The binder covered a patch of an actinomycete thioredoxin made up of an exposed tryptophan, the start of the neighboring helix and several nearby loops. It was an 83-residue minibinder that met this surface with its second and third helices.

Target sequence: MSDHATVTVTDDSFQDDVVSSNKPVLVDFWATWCGPCKMVAPVLEEIAKDHGDALTIAKLDVDANPETARAFQVTSIPTLILFQNGEATKRIVGAKSKSALLRELDGVV

Starting binder sequence: GRYSRRERREVERLRREMNRLYREFVEFYRRSPERERLRAYEESLVRLYRIFKRAFRRGASRARLLQYVIFFRGAFRVMKELV

Predicted starting complex, target first:
Amino acid sequence: MSDHATVTVTDDSFQDDVVSSNKPVLVDFWATWCGPCKMVAPVLEEIAKDHGDALTIAKLDVDANPETARAFQVTSIPTLILFQNGEATKRIVGAKSKSALLRELDGVV
Amino acid sequence: GRYSRRERREVERLRREMNRLYREFVEFYRRSPERERLRAYEESLVRLYRIFKRAFRRGASRARLLQYVIFFRGAFRVMKELV
């Protein structure tokens, strides 16, 4: 898979892209000033490549899209929230290795 | 936009809180034996502090300034948990 396997989502698109999605969506809450977020990004690209049929990886910039970050009470970044059938079902806080993320996603991927 | 007197007091409180958090973070980082392990977090917190100060000078909303304080506090907490 290419670097375009992840989906950029916004406050305006969140309902359509995440809540109404037919697949589970893992949303990466990030910002440009966040160094650890940059460490997580390539891991998420790998997961999107390997597991894109089972899971969508979405990215939401909290500086540009503050409404969604507030709505889900995101207080530190990176934070990953898994949405299944429009519901937040898992929250993963902090930068994690690929193996750690895949363990959290057991049963999804 | 222009702050009411109440809003002015609230944004000044946020500025003082951010400055207090930044001082605590700087001292924590200076004393840590694991500074290299923490470098990405240190860089993030320095950038966020600069972003906050710029936003404050430009009259950013209380909500925006509060968001930066919240993220600073959260990132600093995660940083402390790594050691």

All structures and effects on binding described here were predicted by computer, and none was measured in a laboratory. Each round made one change to the running best, initially the starting binder.

Round 1 tried F71S in helix 3, where the binder's Phe71 lay against target residues Trp33, Val62, Val74, Thr75, Ser76 and Ile77. For this variant, predicted binding deteriorated sharply. The binder could no longer be placed reliably on the target, probably because a small, polar serine left the ring's largely nonpolar site empty.

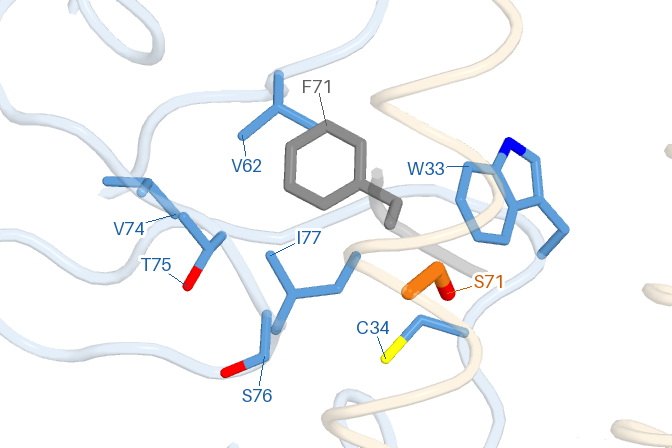
F71S near target Trp33, Val62 and Val74 to Ile77, with the old side chain in gray, the new one in orange and target residues in blue. Here and below, any dashes link polar atoms that lie close in one sampled model; the text follows the consensus of the predictions, so the two can differ.

Round 2 made the change R64M in helix 3. The binder's Arg64 had formed a hydrogen bond to the backbone of target Asp63. As modeled, the change appeared to impair binding. Met64 found no lasting contact, and elsewhere binder Ala40 gained contact with target Gly35 while binder Phe71 lost target Ile77. Methionine's inability to supply that hydrogen bond was the likely cost.

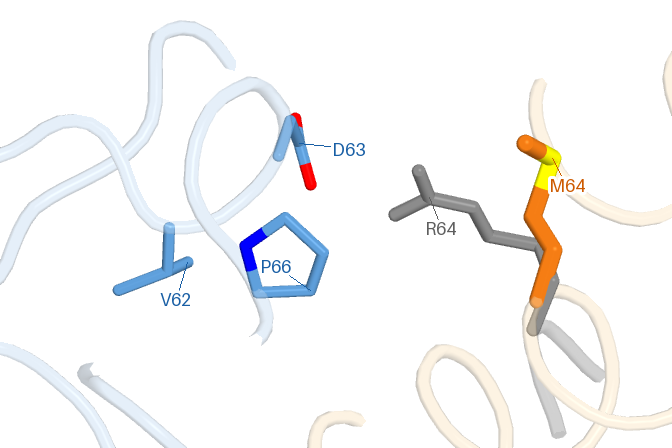
R64M beside target Val62, Asp63 and Pro66.

Round 3 tested A40V in helix 2, where the binder's Ala40 rested on target Pro36. The variant was predicted to bind more tightly than the running best, and the change was carried forward. Val40 reached target Gly35 and Met39 as well as Pro36, suggesting that its extra methyl groups covered more of the nonpolar start of the target helix.

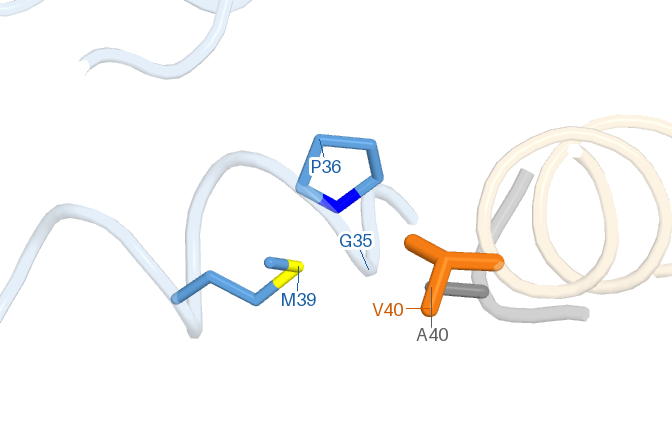
A40V with target Gly35, Pro36 and Met39.

Round 4 introduced F71V. In the running best, the binder's Phe71 touched target Trp33, Val62, Val74, Thr75 and Ser76. Computed binding fell steeply for this variant, and no dependable bound arrangement emerged. Valine is nonpolar, so that property alone seemed insufficient without the ring's size and flat shape.

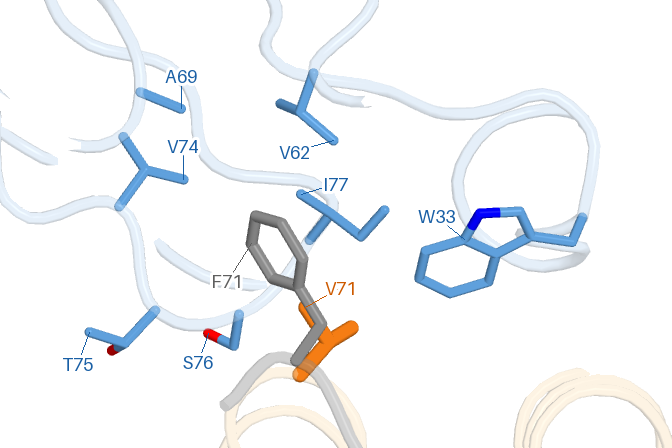
F71V among target Trp33, Val62, Ala69 and Val74 to Ile77.

Round 5 tried G74D in helix 3, where the binder's Gly74 only grazed target Thr75 and Ser76. In the model, this appeared to weaken binding. Asp74 leaned on target Ser76 and hydrogen bonded to it, but binder Gln67 lost a hydrogen bond to the backbone of target Val62, and binder Phe71 lost contact with target Val74. Making room for a charged side chain may have disturbed more than the new bond repaid.

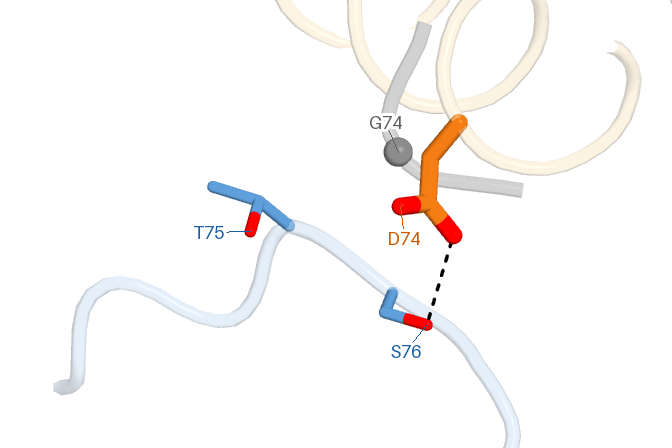
G74D next to target Thr75 and Ser76.

Round 6 made the change F71Q, replacing the binder ring that sat among target Trp33, Val62 and Val74 to Ser76. The variant was predicted to bind far less tightly than the running best. Its position on the target was uncertain. Glutamine has more reach than valine, but its polar amide was presumably a poor match for this site.

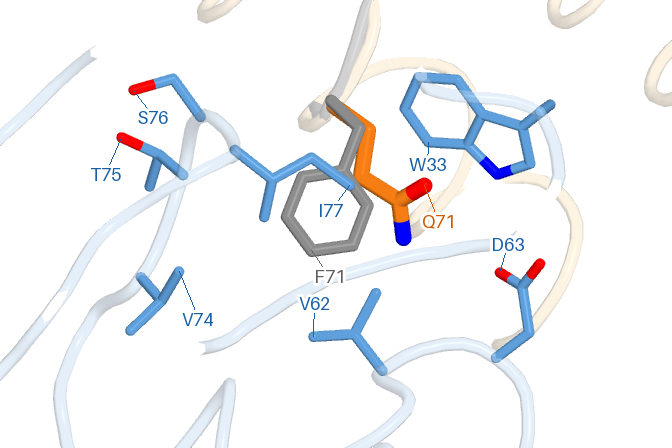
F71Q laid onto the earlier design's pose, with target Trp33, Val62, Asp63 and Val74 to Ile77.

Round 7 tested L48M in helix 2, where the binder's Leu48 pressed against target Trp33. For this variant, modeled binding deteriorated greatly. Met48 still touched the same tryptophan, so the contacts did not explain the loss. Leucine's branched shape may have fitted better than the more flexible methionine.

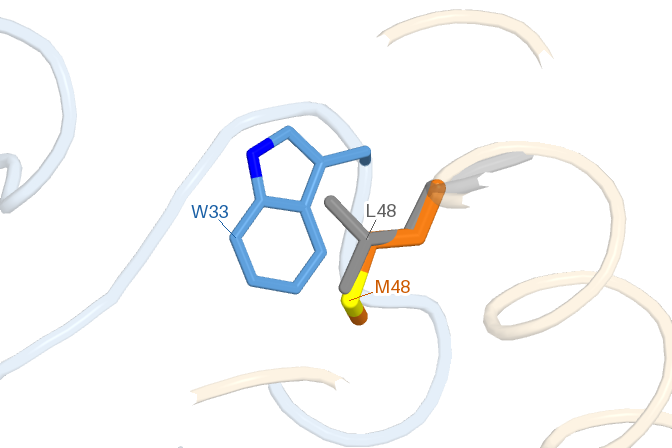
L48M beside target Trp33.

Round 8 introduced R47L in helix 2. The binder's Arg47 lay on target Trp33 and hydrogen bonded to its backbone, close to the like charge of target Lys38. The modeled change appeared to leave binding about the same, and it was not kept. Leu47 retained only the packing against the tryptophan. Either the hydrogen bond mattered little, or relief of charge repulsion offset its loss.

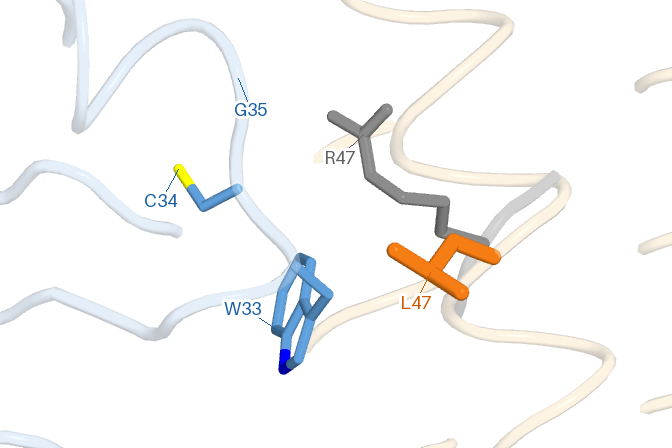
R47L with target Trp33, Cys34 and Gly35.

Round 9 tried S44V in helix 2, where the binder's Ser44 touched target Trp33 and hydrogen bonded to the backbone of target Gly35. The variant was expected to bind much more weakly than the running best. The model gave no trustworthy placement for it. Valine lacks the hydroxyl needed for that bond, and its branched bulk may also have crowded the target backbone.

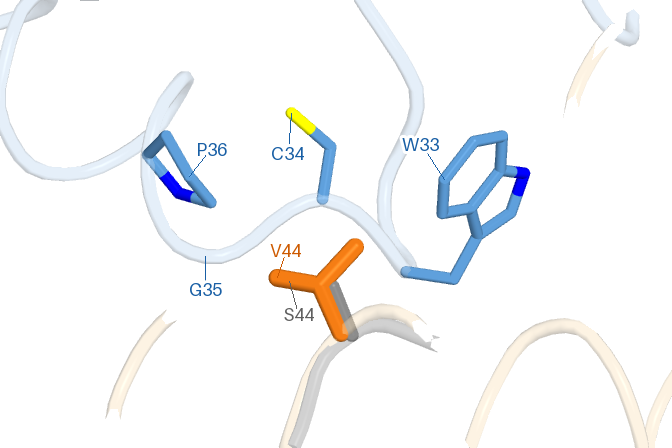
S44V laid onto the earlier design's pose, with target Trp33 to Pro36.

Round 10 made the change R47E, reversing the charge of the binder arginine that contacted target Trp33 near target Lys38. Predicted binding persisted essentially unchanged, and arginine stayed. Glu47 rested on the tryptophan without the backbone hydrogen bond. Since a negative side chain brought no clear gain, charge seemed to count for little here.

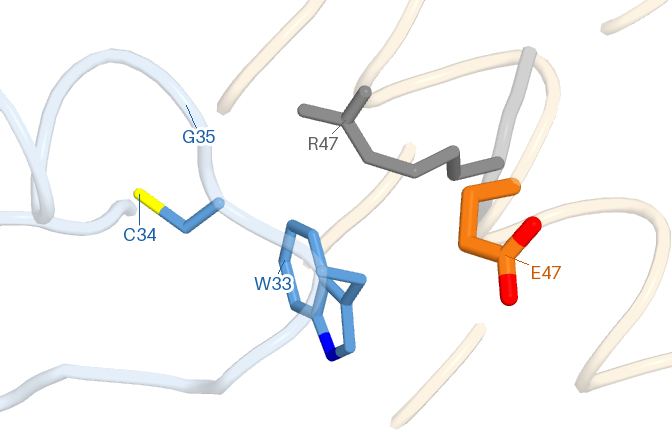
R47E near target Trp33, Cys34 and Gly35.

Round 11 tested F71T at the binder phenylalanine spanning target Trp33, Val62 and Val74 to Ser76. As modeled, the change appeared to impair binding severely, leaving no well-defined complex. Like the other replacements tried here, threonine probably could not fill the space occupied by the aromatic ring.

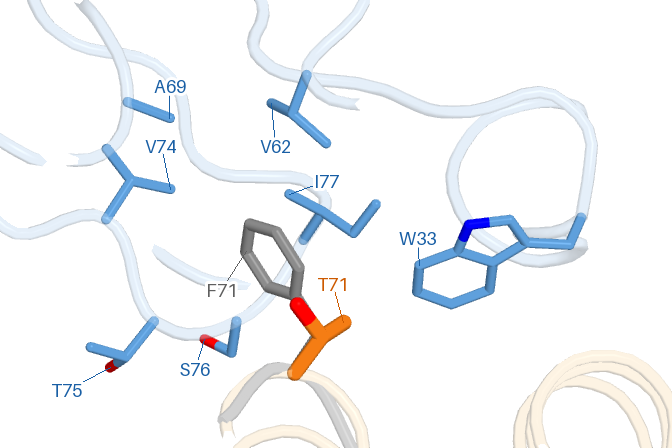
F71T laid onto the earlier design's pose, with target Trp33, Val62, Ala69 and Val74 to Ile77.

Round 12 introduced R64I, replacing the binder arginine that bonded to the backbone of target Asp63. The variant was computed to bind less tightly than the running best. Ile64, like methionine before it, made no consistent contact with the target, which supported the inference that the arginine's hydrogen bond was useful.

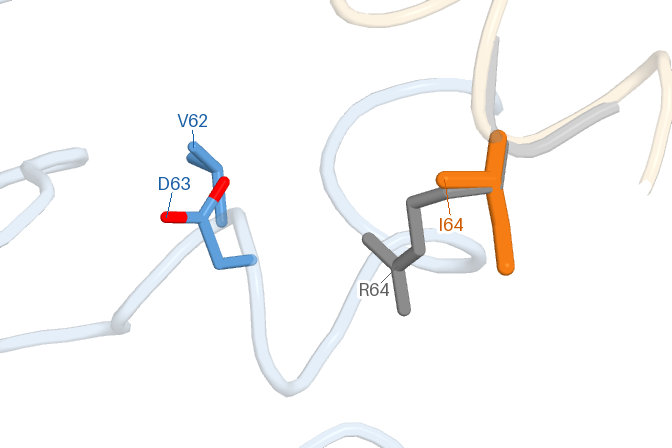
R64I beside target Val62 and Asp63.

Round 13 tried R47K, keeping a positive charge where the binder's Arg47 lay on target Trp33 and bonded to its backbone. For this variant, predicted binding stayed about level, and the running best was retained. Lys47 touched the tryptophan and remained near target Lys38 but lacked the hydrogen bond. That bond therefore looked dispensable, while packing on the tryptophan was common to every residue tried here.

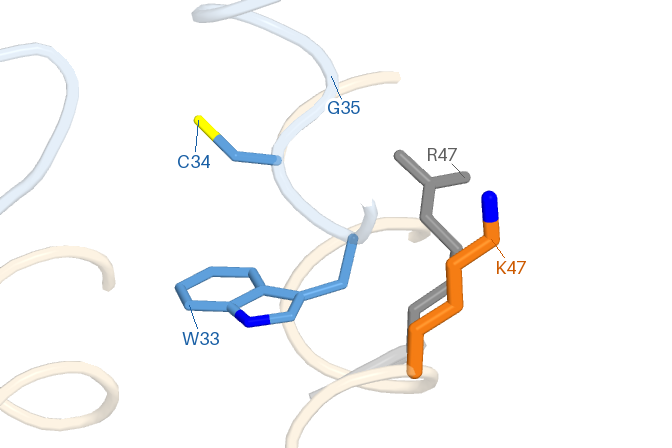
R47K with target Trp33, Cys34 and Gly35.

Round 14 made the change I70L in helix 3, where the binder's Ile70 sat against target Thr75. In the model, the change appeared to impair binding. Leu70 kept that contact, but binder Gln67 lost its hydrogen bond to the backbone of target Val62. Moving the side chain's branch point may have altered how the helix settled on the target.

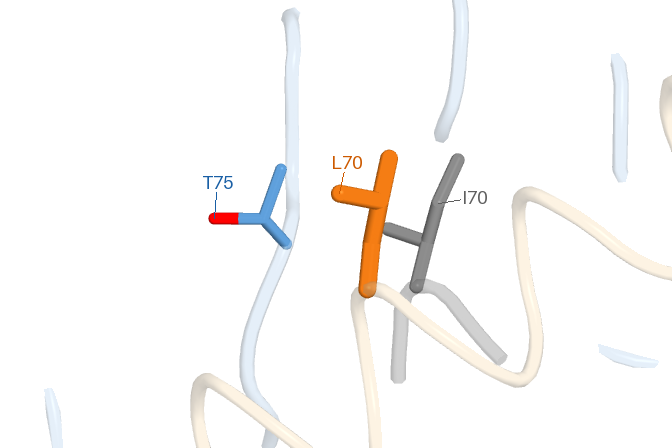
I70L next to target Thr75.

Round 15 tested V78N in helix 3, where the binder's Val78 lightly brushed target Ser76 and Val93. The variant was predicted to bind more tightly than the running best, and the change was carried forward alongside A40V. Asn78 made only a glancing contact with target Ser76, so the contacts offered no clear explanation. A polar amide may have suited this edge of the interface better.

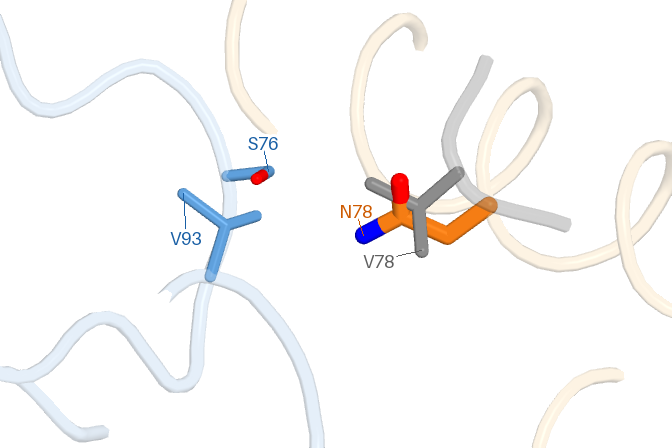
V78N with target Ser76 and Val93.

Round 16 introduced A75M in helix 3, where the binder's Ala75 had no stable contact with the target. For this variant, predicted binding improved, and the change was kept. Met75 reached target Trp33, Pro36, Ser76 and Ile77, although binder Ser44 stopped touching the tryptophan. The long, flexible side chain probably filled a mostly nonpolar gap that alanine had left open.

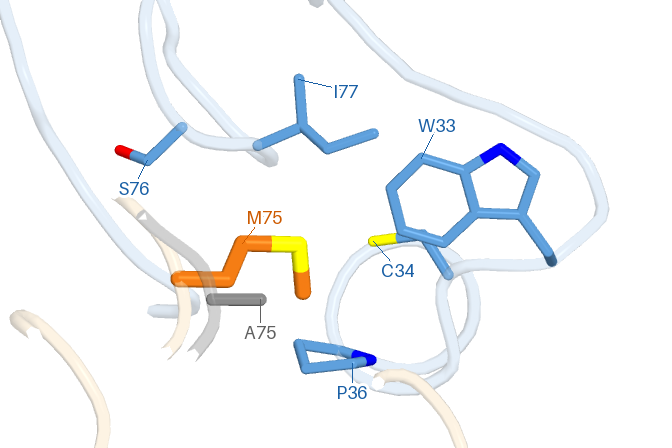
A75M among target Trp33, Cys34, Pro36, Ser76 and Ile77.

The best design overall combined A40V, V78N and A75M. It was predicted to bind far better than the starting binder, and its interface was modeled with confidence. In this complex, binder Asn78 hydrogen bonded to target Ser76, while binder Arg47 lay on target Trp33 without its earlier hydrogen bond.

Final binder sequence: GRYSRRERREVERLRREMNRLYREFVEFYRRSPERERLRVYEESLVRLYRIFKRAFRRGASRARLLQYVIFFRGMFRNMKELV

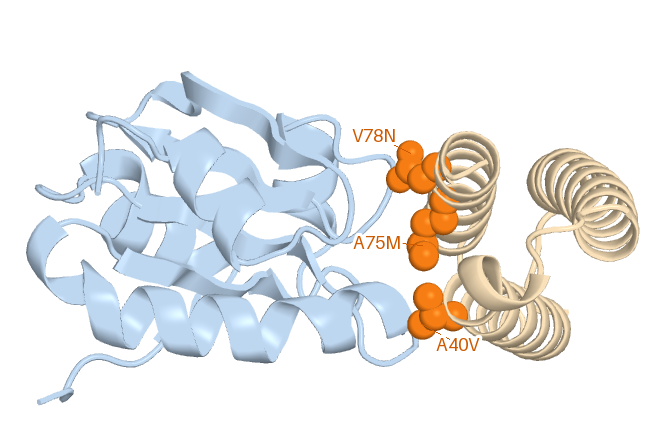
The whole final complex, with the target in pale blue, the binder in pale orange and the side chains that differ from the start as orange spheres.

Taken together, the predictions favored a binder that surrounded target Trp33 and its neighbors with well-fitted nonpolar side chains. On the binder, this meant an aromatic ring at Phe71, a long side chain at Met75, and Leu48 against the tryptophan, joined by Ile51, which was never varied. Binder Val40 covered the start of the target helix beside the likewise untested Tyr41, and binder Ile70 met target Thr75. The favored polar residues on the binder were a small Ser44 and a long Arg64, each bonding to the target backbone, and Asn78 beside target Ser76. Binder position 47 accepted positive, negative and nonpolar side chains, all of which still reached the tryptophan. The predictions argued against smaller or polar residues at binder position 71, nonpolar replacements at 44 and 64, and aspartate in place of Gly74, and they disfavored even the conservative changes L48M and I70L.